Scientist: One tryptophan dominates the target site on this ComF family protein from Streptococcus: five side chains of the starting minibinder reach it. These are the two chains.
Target: MRKSREVLCGSCQSSFLKIGKNYCPTCQKAGYSEICPDCLAWQDRGHRICHTALYRYEQNMANYFVQYKQWGDYQLRFVFAKEIKEKFKEWKGYTIVPIPVSKQRYQERGFNQVEGILEAAEISYERILQKADVEHQIGKDRRERLAMEQVFAVKGKIKVQKGVILVDDVYTTGATMELAKKVLSENGCQNIFTFSIAR
Starting binder: MPRVNLYKIRLDPRPDEQERSVENEDYRVIVKTRRVLSSPDPDYYQVLVKVWDKKKERVVWSHSFYAYFPNIPREAQEALEQ

The predicted pose of the binder on its target:
Amino acid sequence: MRKSREVLCGSCQSSFLKIGKNYCPTCQKAGYSEICPDCLAWQDRGHRICHTALYRYEQNMANYFVQYKQWGDYQLRFVFAKEIKEKFKEWKGYTIVPIPVSKQRYQERGFNQVEGILEAAEISYERILQKADVEHQIGKDRRERLAMEQVFAVKGKIKVQKGVILVDDVYTTGATMELAKKVLSENGCQNIFTFSIAR
Amino acid sequence: MPRVNLYKIRLDPRPDEQERSVENEDYRVIVKTRRVLSSPDPDYYQVLVKVWDKKKERVVWSHSFYAYFPNIPREAQEALEQ
């Protein structure tokens, strides 16, 4: 089976919108030339945002993820492989850590969408994070929902050199990344940066 | 490539979406179909063929295409054999 079969035509790939000039310097949200309100809110709560993305999240990107994640077309993992491989040269020596997928979604889809993309780009990664076991949450009131609940746990002992690049497919509010960063820092990681295909 | 016979799958034209599988000792081949609702032709479907590797416990291959309902088993088999 050929590994390099084209998944999209060249003109189809050019329809995705790369992050342009006007973006938040800390999370690359489009439409800003200074730190965006979301990042300021994170910083006010003591978080340090350092996120990189390749593309803007818009209708073409949303359609891609519907076919890749929801329909489950594993072949689509190759679409951004070249660009991912080039970008990750900047992070030589870092431990690449994908955000885990739930057991339910893995059973339905058959793969972790982040791992598939990394593998297509020939990027080595470590399964350091797993979803935390869900305990009974009986009795929790609405006010506890305002606090972020930790959904990640670390697998085994962490051994990193330069630091960690946390990888997800889409960055929206940053909540997923901040929860993952928190559990990693609690387990001794310091230099933690985040990356996604789309923002 | 898995040696399975997709010509044996039994598809139902009534539901908009369905899934069938055929397997051997090492692989499960999954065929998903869904009607193309934007098409004026009611017999037009999007088809996804996925190969699940039982030992690795993961999908190792997939292909998606469009086909008319009667042609789905043959076209799925042909895609798998390429």
């Amino acid at each position: 089976m050929r590994k390099s079969r084209e998944v999209l035509c060249g003109s189809c790939q050019s329809s995705f919108l790369k992050i342009g000039k006007n973006y938040c310097p800390t999370c690359q949200k489009a439409g800003y030339s200074e730190i965006c309100p979301d990042c300021l809110a994170w910083q006010d709560r003591g978080h340090r945002i350092c996120h990189t993305a390749l593309y803007r999240y818009e209708q073409n990107m949303a359609n891609y993820f519907v076919q890749y994640k929801q329909w489950g077309d594993y072949q689509l993992r190759f679409v951004f492989a070249k660009e991912i491989k080039e970008k990750f040269k900047e992070w030589k020596g870092y431990t690449i850590v994908p955000i885990p997928v739930s057991k339910q979604r893995y059973q339905e889809r058959g793969f972790n969408q982040v791992e598939g993309i990394l593998e297509a780009a020939e990027i080595s990664y470590e399964r350091i994070l797993q979803k935390a076991d869900v305990e009974h949450q009986i009795g929790k009131d609405r006010r506890e929902r305002l606090a972020m609940e930790q959904v990640f746990a670390v697998k085994g002992k962490i051994k990193v050199q330069k630091g960690v690049i946390l990888v997800d497919d889409v960055y929206t509010t940053g909540a997923t990344m901040e929860l993952a960063k928190k559990v990693l820092s609690e387990n001794g990681c310091q230099n933690i940066f985040t990356f996604s295909i789309a923002r | 490539m898995p040696r399975v016979n997709l010509y044996k799958i039994r598809l139902d034209p009534r539901p908009d979406e369905q899934e069938r599988s055929v397997e051997n000792e090492d692989y499960r081949v999954i065929v998903k179909t869904r009607r193309v609702l934007s098409s004026p032709d009611p017999d037009y479907y999007q088809v996804l063929v996925k190969v699940w590797d039982k030992k690795k416990e993961r999908v190792v291959w997939s292909h998606s295409f469009y086909a008319y309902f009667p042609n789905i088993p043959r076209e799925a088999q042909e895609a798998l054999e390429q």

Colleague: That tryptophan is the target's W71. The binder's K32, R34, Q46 and L48 pack against it, and its S64 hydrogen-bonds to it. Farther along, the binder's R58 pairs with the target's E119, while V59 sits on Y74, G110 and F111. Keep in mind that every structure and every verdict on binding here is computed; none is a laboratory measurement.

Scientist: Take the mutant S38G, Q46K, W52Y. On strand 3, the binder's Q46 hydrogen-bonds to the target's Q67 and packs on W71, and W52 packs on Y106 and G110. Loop residue S38 has no steady contact. Statement: these mutations would impair predicted recognition of the target. True?

Colleague: True, predicted recognition is badly impaired, so the starting binder remains the working design. K46 keeps the bond to the target's Q67 but loses the packing on W71, and Y52 keeps only G110. Tyrosine's smaller ring probably covers less of the target, though the three mutations can't be separated.

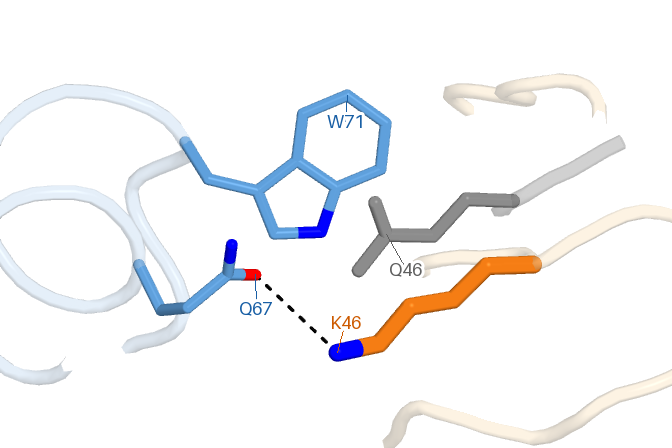
Close-up of Q46K near the target's Q67 and W71, with the old side chain gray, the new one orange and the target's residues blue. Only one of the repeated predictions is pictured each time, with dashes for its possible hydrogen bonds; the text follows the consensus of the predictions, so the two can differ.

Scientist: Next, R34A, Q46R, H63I. The binder's R34, on strand 2, and Q46 both hydrogen-bond to the target's Q67 and pack on W71. H63, on strand 4, touches nothing steadily. Is predicted binding worse or better?

Colleague: Much worse, and none of the three is kept. A34 only grazes the target's W71. R46 still packs there and gains a salt bridge with D73, but the whole binder shifts in the model. Alanine is probably too small to replace what R34 covers.

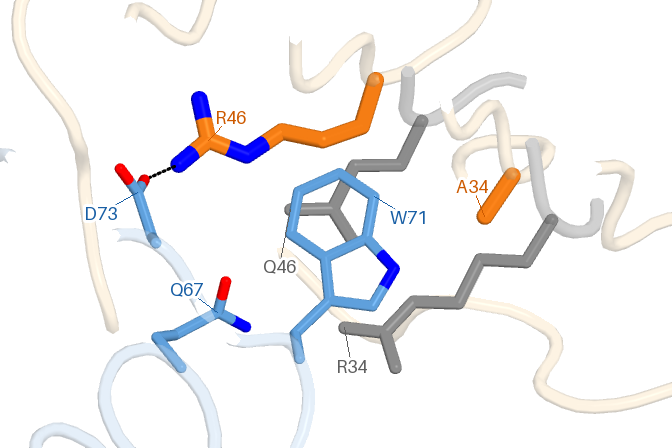
Close-up of Q46R and R34A near the target's Q67, W71 and D73.

Scientist: Now R34M, R58W, V59I, S64R. R34 does what we just described. On strand 4, the binder's R58 hydrogen-bonds to the target's Y74 and forms a salt bridge with E119, V59 packs on Y74, G110 and F111, and S64 bonds to W71. Does this mutant weaken or strengthen the predicted association?

Colleague: It weakens it severely, and the working design stands. M34 still packs on the target's W71, I59 keeps all of V59's contacts, and R64 pairs with D73. W58 packs on Y74, Y106 and F111 but, being uncharged, can't pair with E119, which is a likely part of the cost. The pose also shifts.

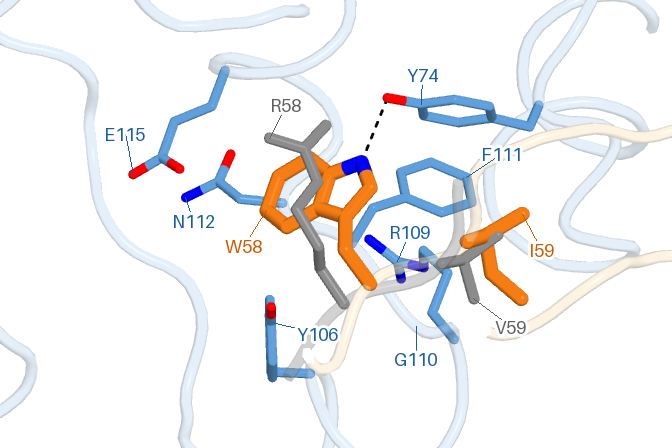
Close-up of R58W and V59I among target residues including Y74, Y106, G110 and F111.

Scientist: What about K50I, R58K, V60A, S64K? The binder's K50, on strand 3, hydrogen-bonds to the backbone of the target's R109. V60 brushes Y74, and R58 and S64 are as before. Does the binder hold the target better in the predictions?

Colleague: No, far worse, so all four are dropped. The model doesn't settle on a trustworthy pose, which leaves no new contacts to read. One plausible factor is that isoleucine's side chain can't make the hydrogen bond K50 makes.

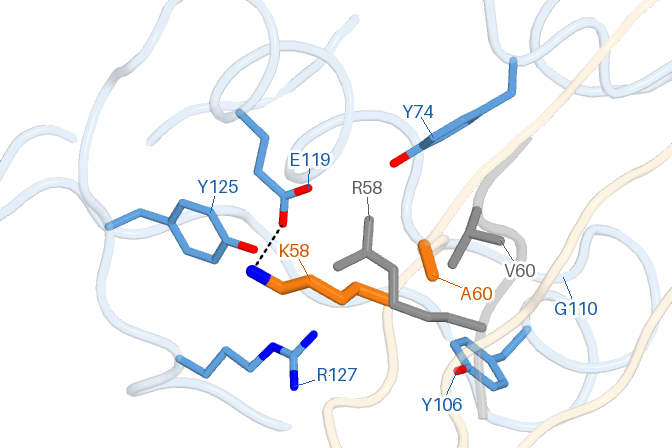
Close-up of R58K and V60A near target residues including Y74, Y106, G110 and E119.

Scientist: Then L48Y, E57L, R58S, W61E. The binder's L48 packs on the target's W71, G72 and D73, E57 bonds to Y106 through its own backbone, R58 holds Y74 and E119, and W61 brushes Y74. Statement: this set would impair predicted recognition. True?

Colleague: True, and by a wide margin; the working design is unchanged. Again no reliable pose emerges. Serine has no charge to offer the target's E119, so R58S is a reasonable suspect, but only one of four.

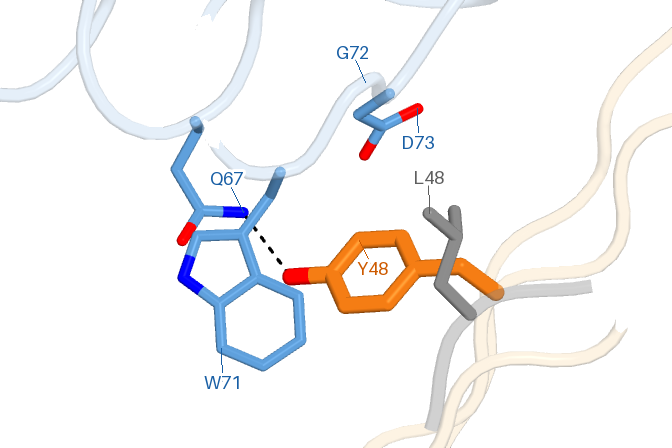
Close-up of L48Y near the target's Q67, W71, G72 and D73.

Scientist: Consider E17F, L48V, V59H. The binder's E17, on strand 1, brushes the target's W71. L48 packs on W71, G72 and D73, and V59 packs on Y74, G110 and F111 while its backbone bonds to G110's. Is predicted binding worse or better?

Colleague: Far worse, and nothing carries over. The contacts can't be read, because the predicted placement is unreliable. Histidine is more polar than valine, so it may suit the surface of Y74 and F111 less well.

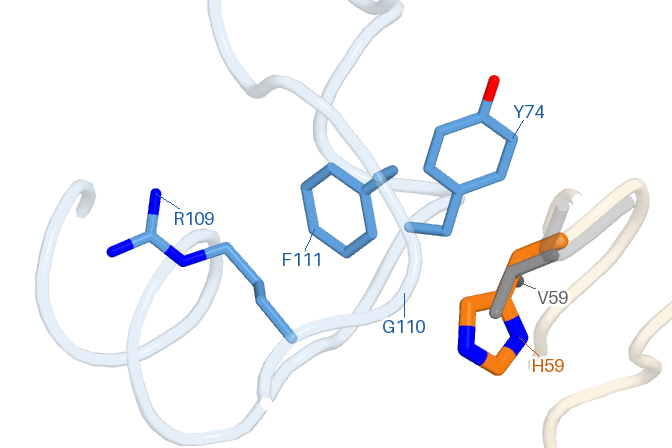
Close-up of V59H near the target's Y74, R109, G110 and F111.

Scientist: Try K32Q, L48F, R58N, S64N. The binder's K32, on strand 2, packs on the target's W71 and bonds to its backbone. The other three hold W71, G72, D73, Y74 and E119 between them. Would this weaken or strengthen the predicted association?

Colleague: It weakens it greatly, so we keep the working design. There is no dependable pose to interpret. The mutant gives up two positive charges, at 32 and 58, and the second normally pairs with the target's E119; that probably hurts.

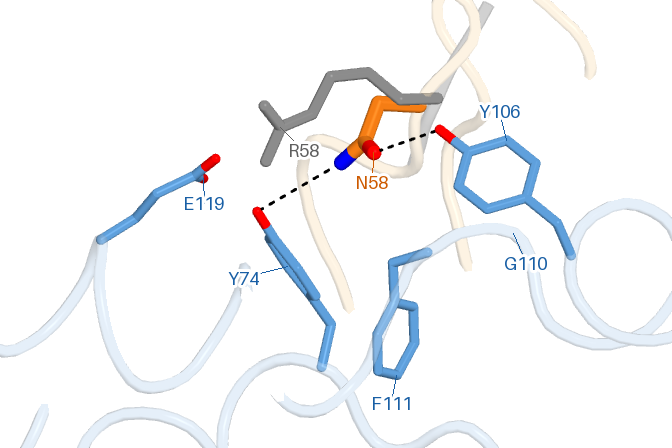
Close-up of R58N near the target's Y74, Y106, G110, F111 and E119.

Scientist: Now L48W, E57W, S64T. In the binder, L48 packs on the target's W71, G72 and D73, E57 makes its backbone bond to Y106, and S64 hydrogen-bonds to W71. Does the binder do better against the target in the predictions?

Colleague: No, much worse, and the working design holds. The model can't place this binder confidently. Tryptophan is far bulkier than leucine and may not fit at 48. Threonine keeps serine's hydroxyl at 64, yet that doesn't rescue the set.

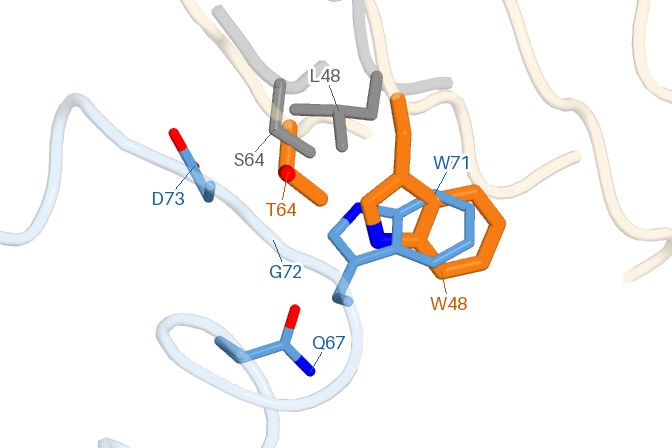
Close-up of S64T and L48W, laid onto the earlier design's pose, near the target's Q67, W71, G72 and D73.

Scientist: Next, E17D, E57K, R58F, V59I. The binder's E17 brushes the target's W71, E57 bonds to Y106 through its backbone, R58 holds Y74 and E119, and V59 packs on Y74, G110 and F111. Statement: these mutations would impair predicted recognition. True?

Colleague: True, recognition drops sharply in the predictions, and none is adopted. This pose is readable. K57 keeps the backbone bond and I59 keeps V59's contacts, but F58 only packs on the target's Y74. With no charge, it can't pair with E119, the likeliest loss here. K50's bond to R109 goes too.

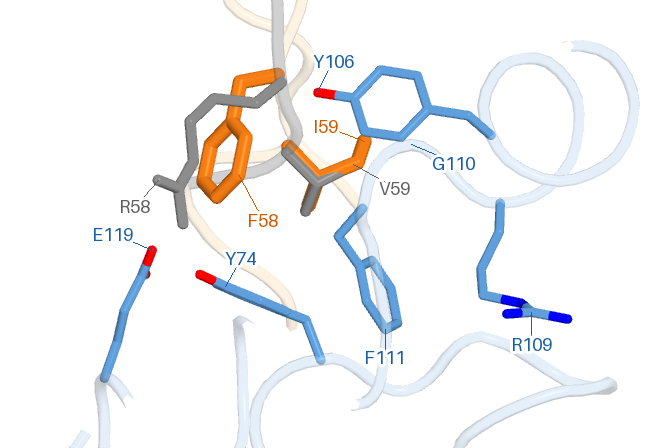
Close-up of V59I and R58F near target residues including Y74, G110, F111 and E119.

Scientist: Then S62T, H63R, Y66P, all on strand 4. The binder's S62 hydrogen-bonds to the target's D73 and to the backbone of Y74 and Q75, and packs on Y74. H63 and Y66 have no steady contact. Is predicted binding worse or better?

Colleague: Better. All three mutations enter the working design. T62 keeps every bond S62 makes and adds packing on the target's D73, while R63 now packs on Q75. Threonine's extra methyl probably helps, with the hydroxyl retained. Two bonds disappear, Q46 to Q67 and K50 to R109, so the gain comes despite them.

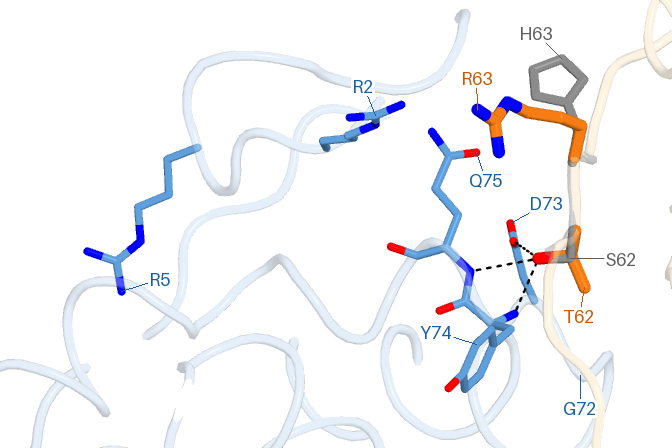
Close-up of S62T and H63R near target residues including G72, D73, Y74 and Q75.

Scientist: On that background, R34Y, R58K, R63Y, S64D. The binder's R34 now only packs on the target's W71, R63 packs on Q75, R58 still holds Y74 and E119, and S64 bonds to W71. Does this weaken or strengthen the predicted association?

Colleague: It weakens it drastically, so the updated working design stays. No pose is reliable enough to describe. The set removes positive charge and adds a negative one, probably a poor match for a site containing the target's D73 and E119.

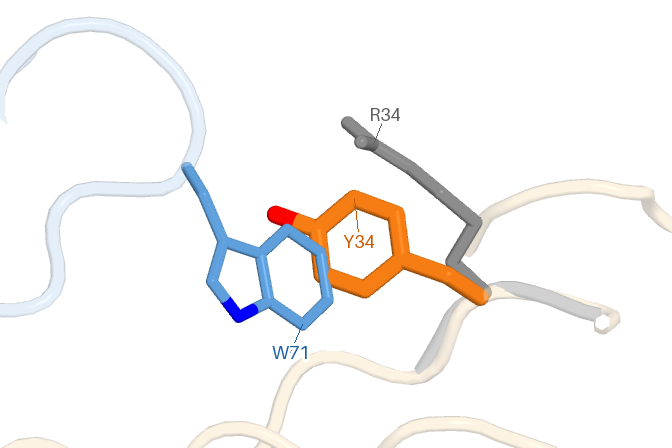
Close-up of R34Y, laid onto the earlier design's pose, near the target's W71.

Scientist: Now K8P, E17R, T33L, A79V, spread over a loop, strands 1 and 2, and the helix. Only T33 comes near the target, brushing W71. Does the binder hold the target better in the predictions?

Colleague: Yes, better, and all four join the working design. Yet L33 merely brushes the target's W71 as T33 did, and the other three still touch nothing steadily. The contacts don't explain the gain.

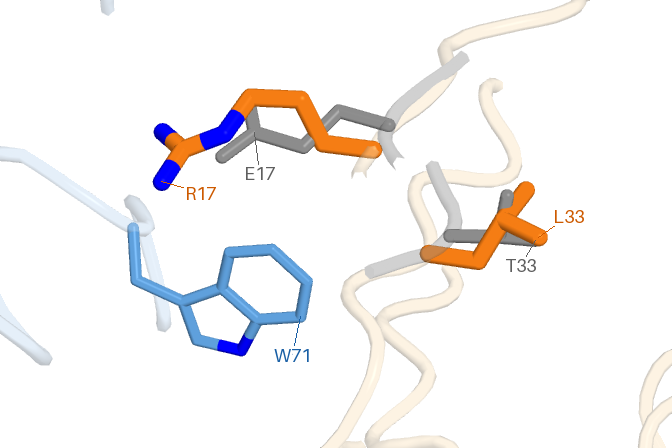
Close-up of T33L and E17R near the target's W71.

Scientist: What of K32G, R58T, W61V? The binder's K32 packs on the target's W71 and bonds to its backbone, R58 holds Y74 and E119, and W61 brushes Y74. Statement: this mutant would impair predicted recognition. True?

Colleague: True, severely, and the working design is untouched. The predicted pose can't be trusted. Glycine has no side chain to lay on W71, and threonine no charge for E119, so both losses plausibly contribute.

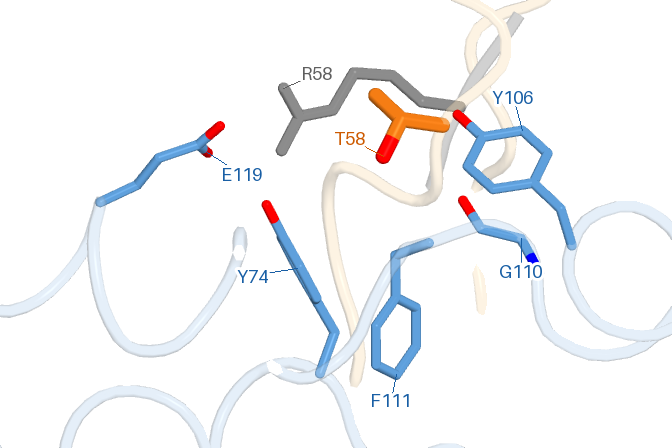
Close-up of R58T, laid onto the earlier design's pose, near the target's Y74, Y106, G110, F111 and E119.

Scientist: Next, K32I, R34W, Q46I, T62L. The binder's K32, R34 and Q46 all pack on the target's W71, with K32 also bonding to its backbone. T62 bonds to D73 and to the backbone of Y74 and Q75. Is predicted binding worse or better?

Colleague: Far worse; all four are discarded. The model again finds no firm placement. Leucine can't make the hydrogen bonds T62's side chain makes, which probably matters, but three neighbors change with it.

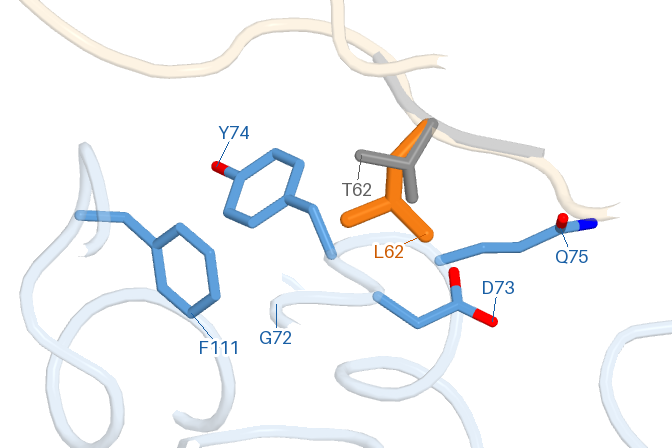
Close-up of T62L, laid onto the earlier design's pose, near the target's G72, D73, Y74, Q75 and F111.

Scientist: Then L48M, K50D, E78G. The binder's L48 packs on the target's W71, G72 and D73. K50 now only brushes G72, E108 and R109, and helix residue E78 touches nothing. Does this weaken or strengthen the predicted association?

Colleague: It weakens it heavily, and the working design remains. There is no pose to read with confidence. K50D reverses a charge near the target's E108, so repulsion is a fair guess.

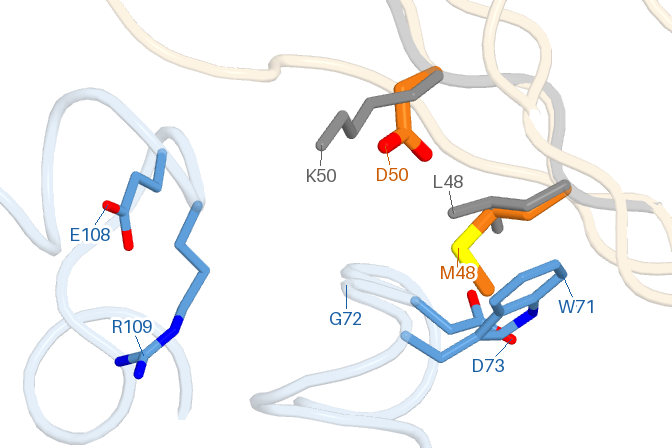
Close-up of L48M and K50D, laid onto the earlier design's pose, near the target's W71, G72, D73, E108 and R109.

Scientist: Now K50R, R58P, Q82D. The binder's K50 brushes the target's G72, E108 and R109, R58 holds Y74 and E119, and Q82, near the end of the chain, brushes R2. Does the binder do better in the predictions?

Colleague: No, far worse, so nothing changes in the working design. The placement is too uncertain to list contacts. K50R preserves charge, whereas proline can't form R58's salt bridge, making R58P the likelier culprit.

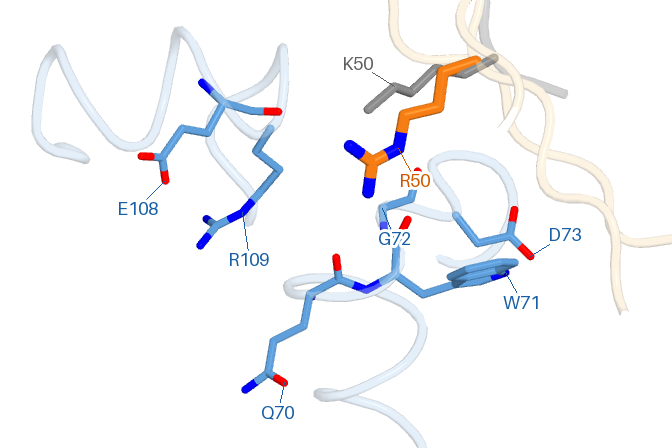
Close-up of K50R, laid onto the earlier design's pose, near target residues including W71, G72, E108 and R109.

Scientist: And Q46K, V60I, R63K, P70R? The binder's Q46 packs on the target's W71, V60 brushes Y74, R63 packs on and hydrogen-bonds to Q75, and P70, on the helix, touches nothing. Statement: these mutations would impair predicted recognition. True?

Colleague: True, recognition is predicted to be worse, and the four are left out. K46 packs on the target's W71 and regains a bond to Q67, but K63 loses Q75 altogether. That loss may outweigh the gain at 46, though nothing isolates it.

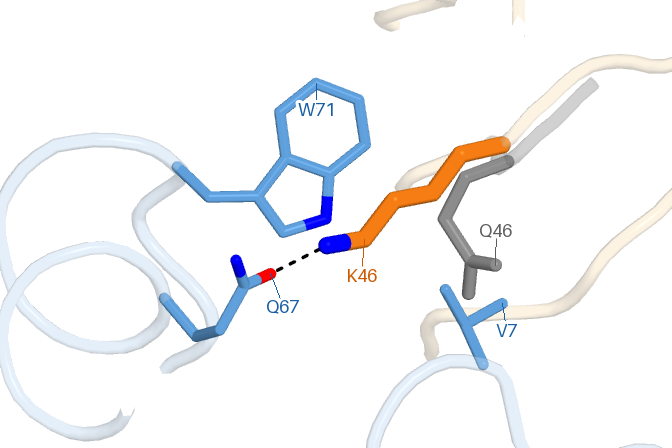
Close-up of Q46K near the target's V7, Q67 and W71.

Scientist: So where does the working design end up?

Colleague: It carries K8P, E17R, T33L, S62T, H63R, Y66P and A79V, and it is the best of the series, predicted to bind far better than the starting binder.
Final binder: MPRVNLYPIRLDPRPDRQERSVENEDYRVIVKLRRVLSSPDPDYYQVLVKVWDKKKERVVWTRSFPAYFPNIPREAQEVLEQ

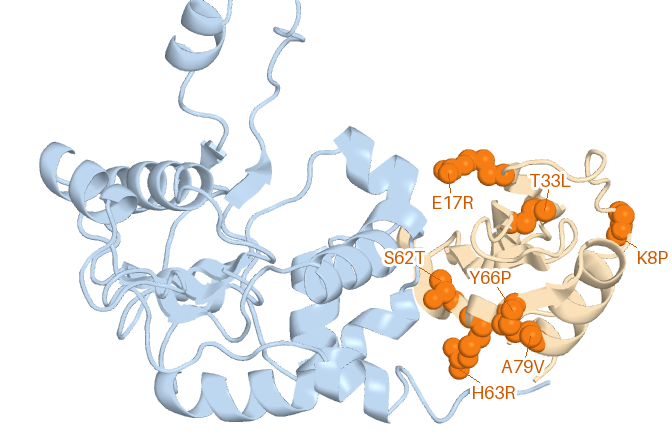
The whole final complex, with the target pale blue, the binder pale orange and the side chains that differ from the start as orange spheres.

Scientist: What does this target want from a binder?

Colleague: The predictions favor a cluster around the target's W71: lysine at 32, arginine at 34, glutamine at 46, leucine at 48 and serine at 64. No replacement tried at these positions belongs to an improved mutant, even where contacts survive. Arginine at 58 looks just as important, bonding to Y74 and pairing with E119; all the replacements tried there sit in far worse mutants. At 59, a hydrophobic residue suits Y74, G110 and F111, and isoleucine keeps valine's contacts without appearing in a winner.

Scientist: And at the strand 4 positions that change?

Colleague: Threonine at 62 combines hydrogen bonding with packing, and arginine at 63 reaches the target's Q75. The predictions advise against leucine at 62, uncharged residues at 58 and a negative charge at 50. Every mutant combines several mutations, so these are leanings about single positions, not proofs.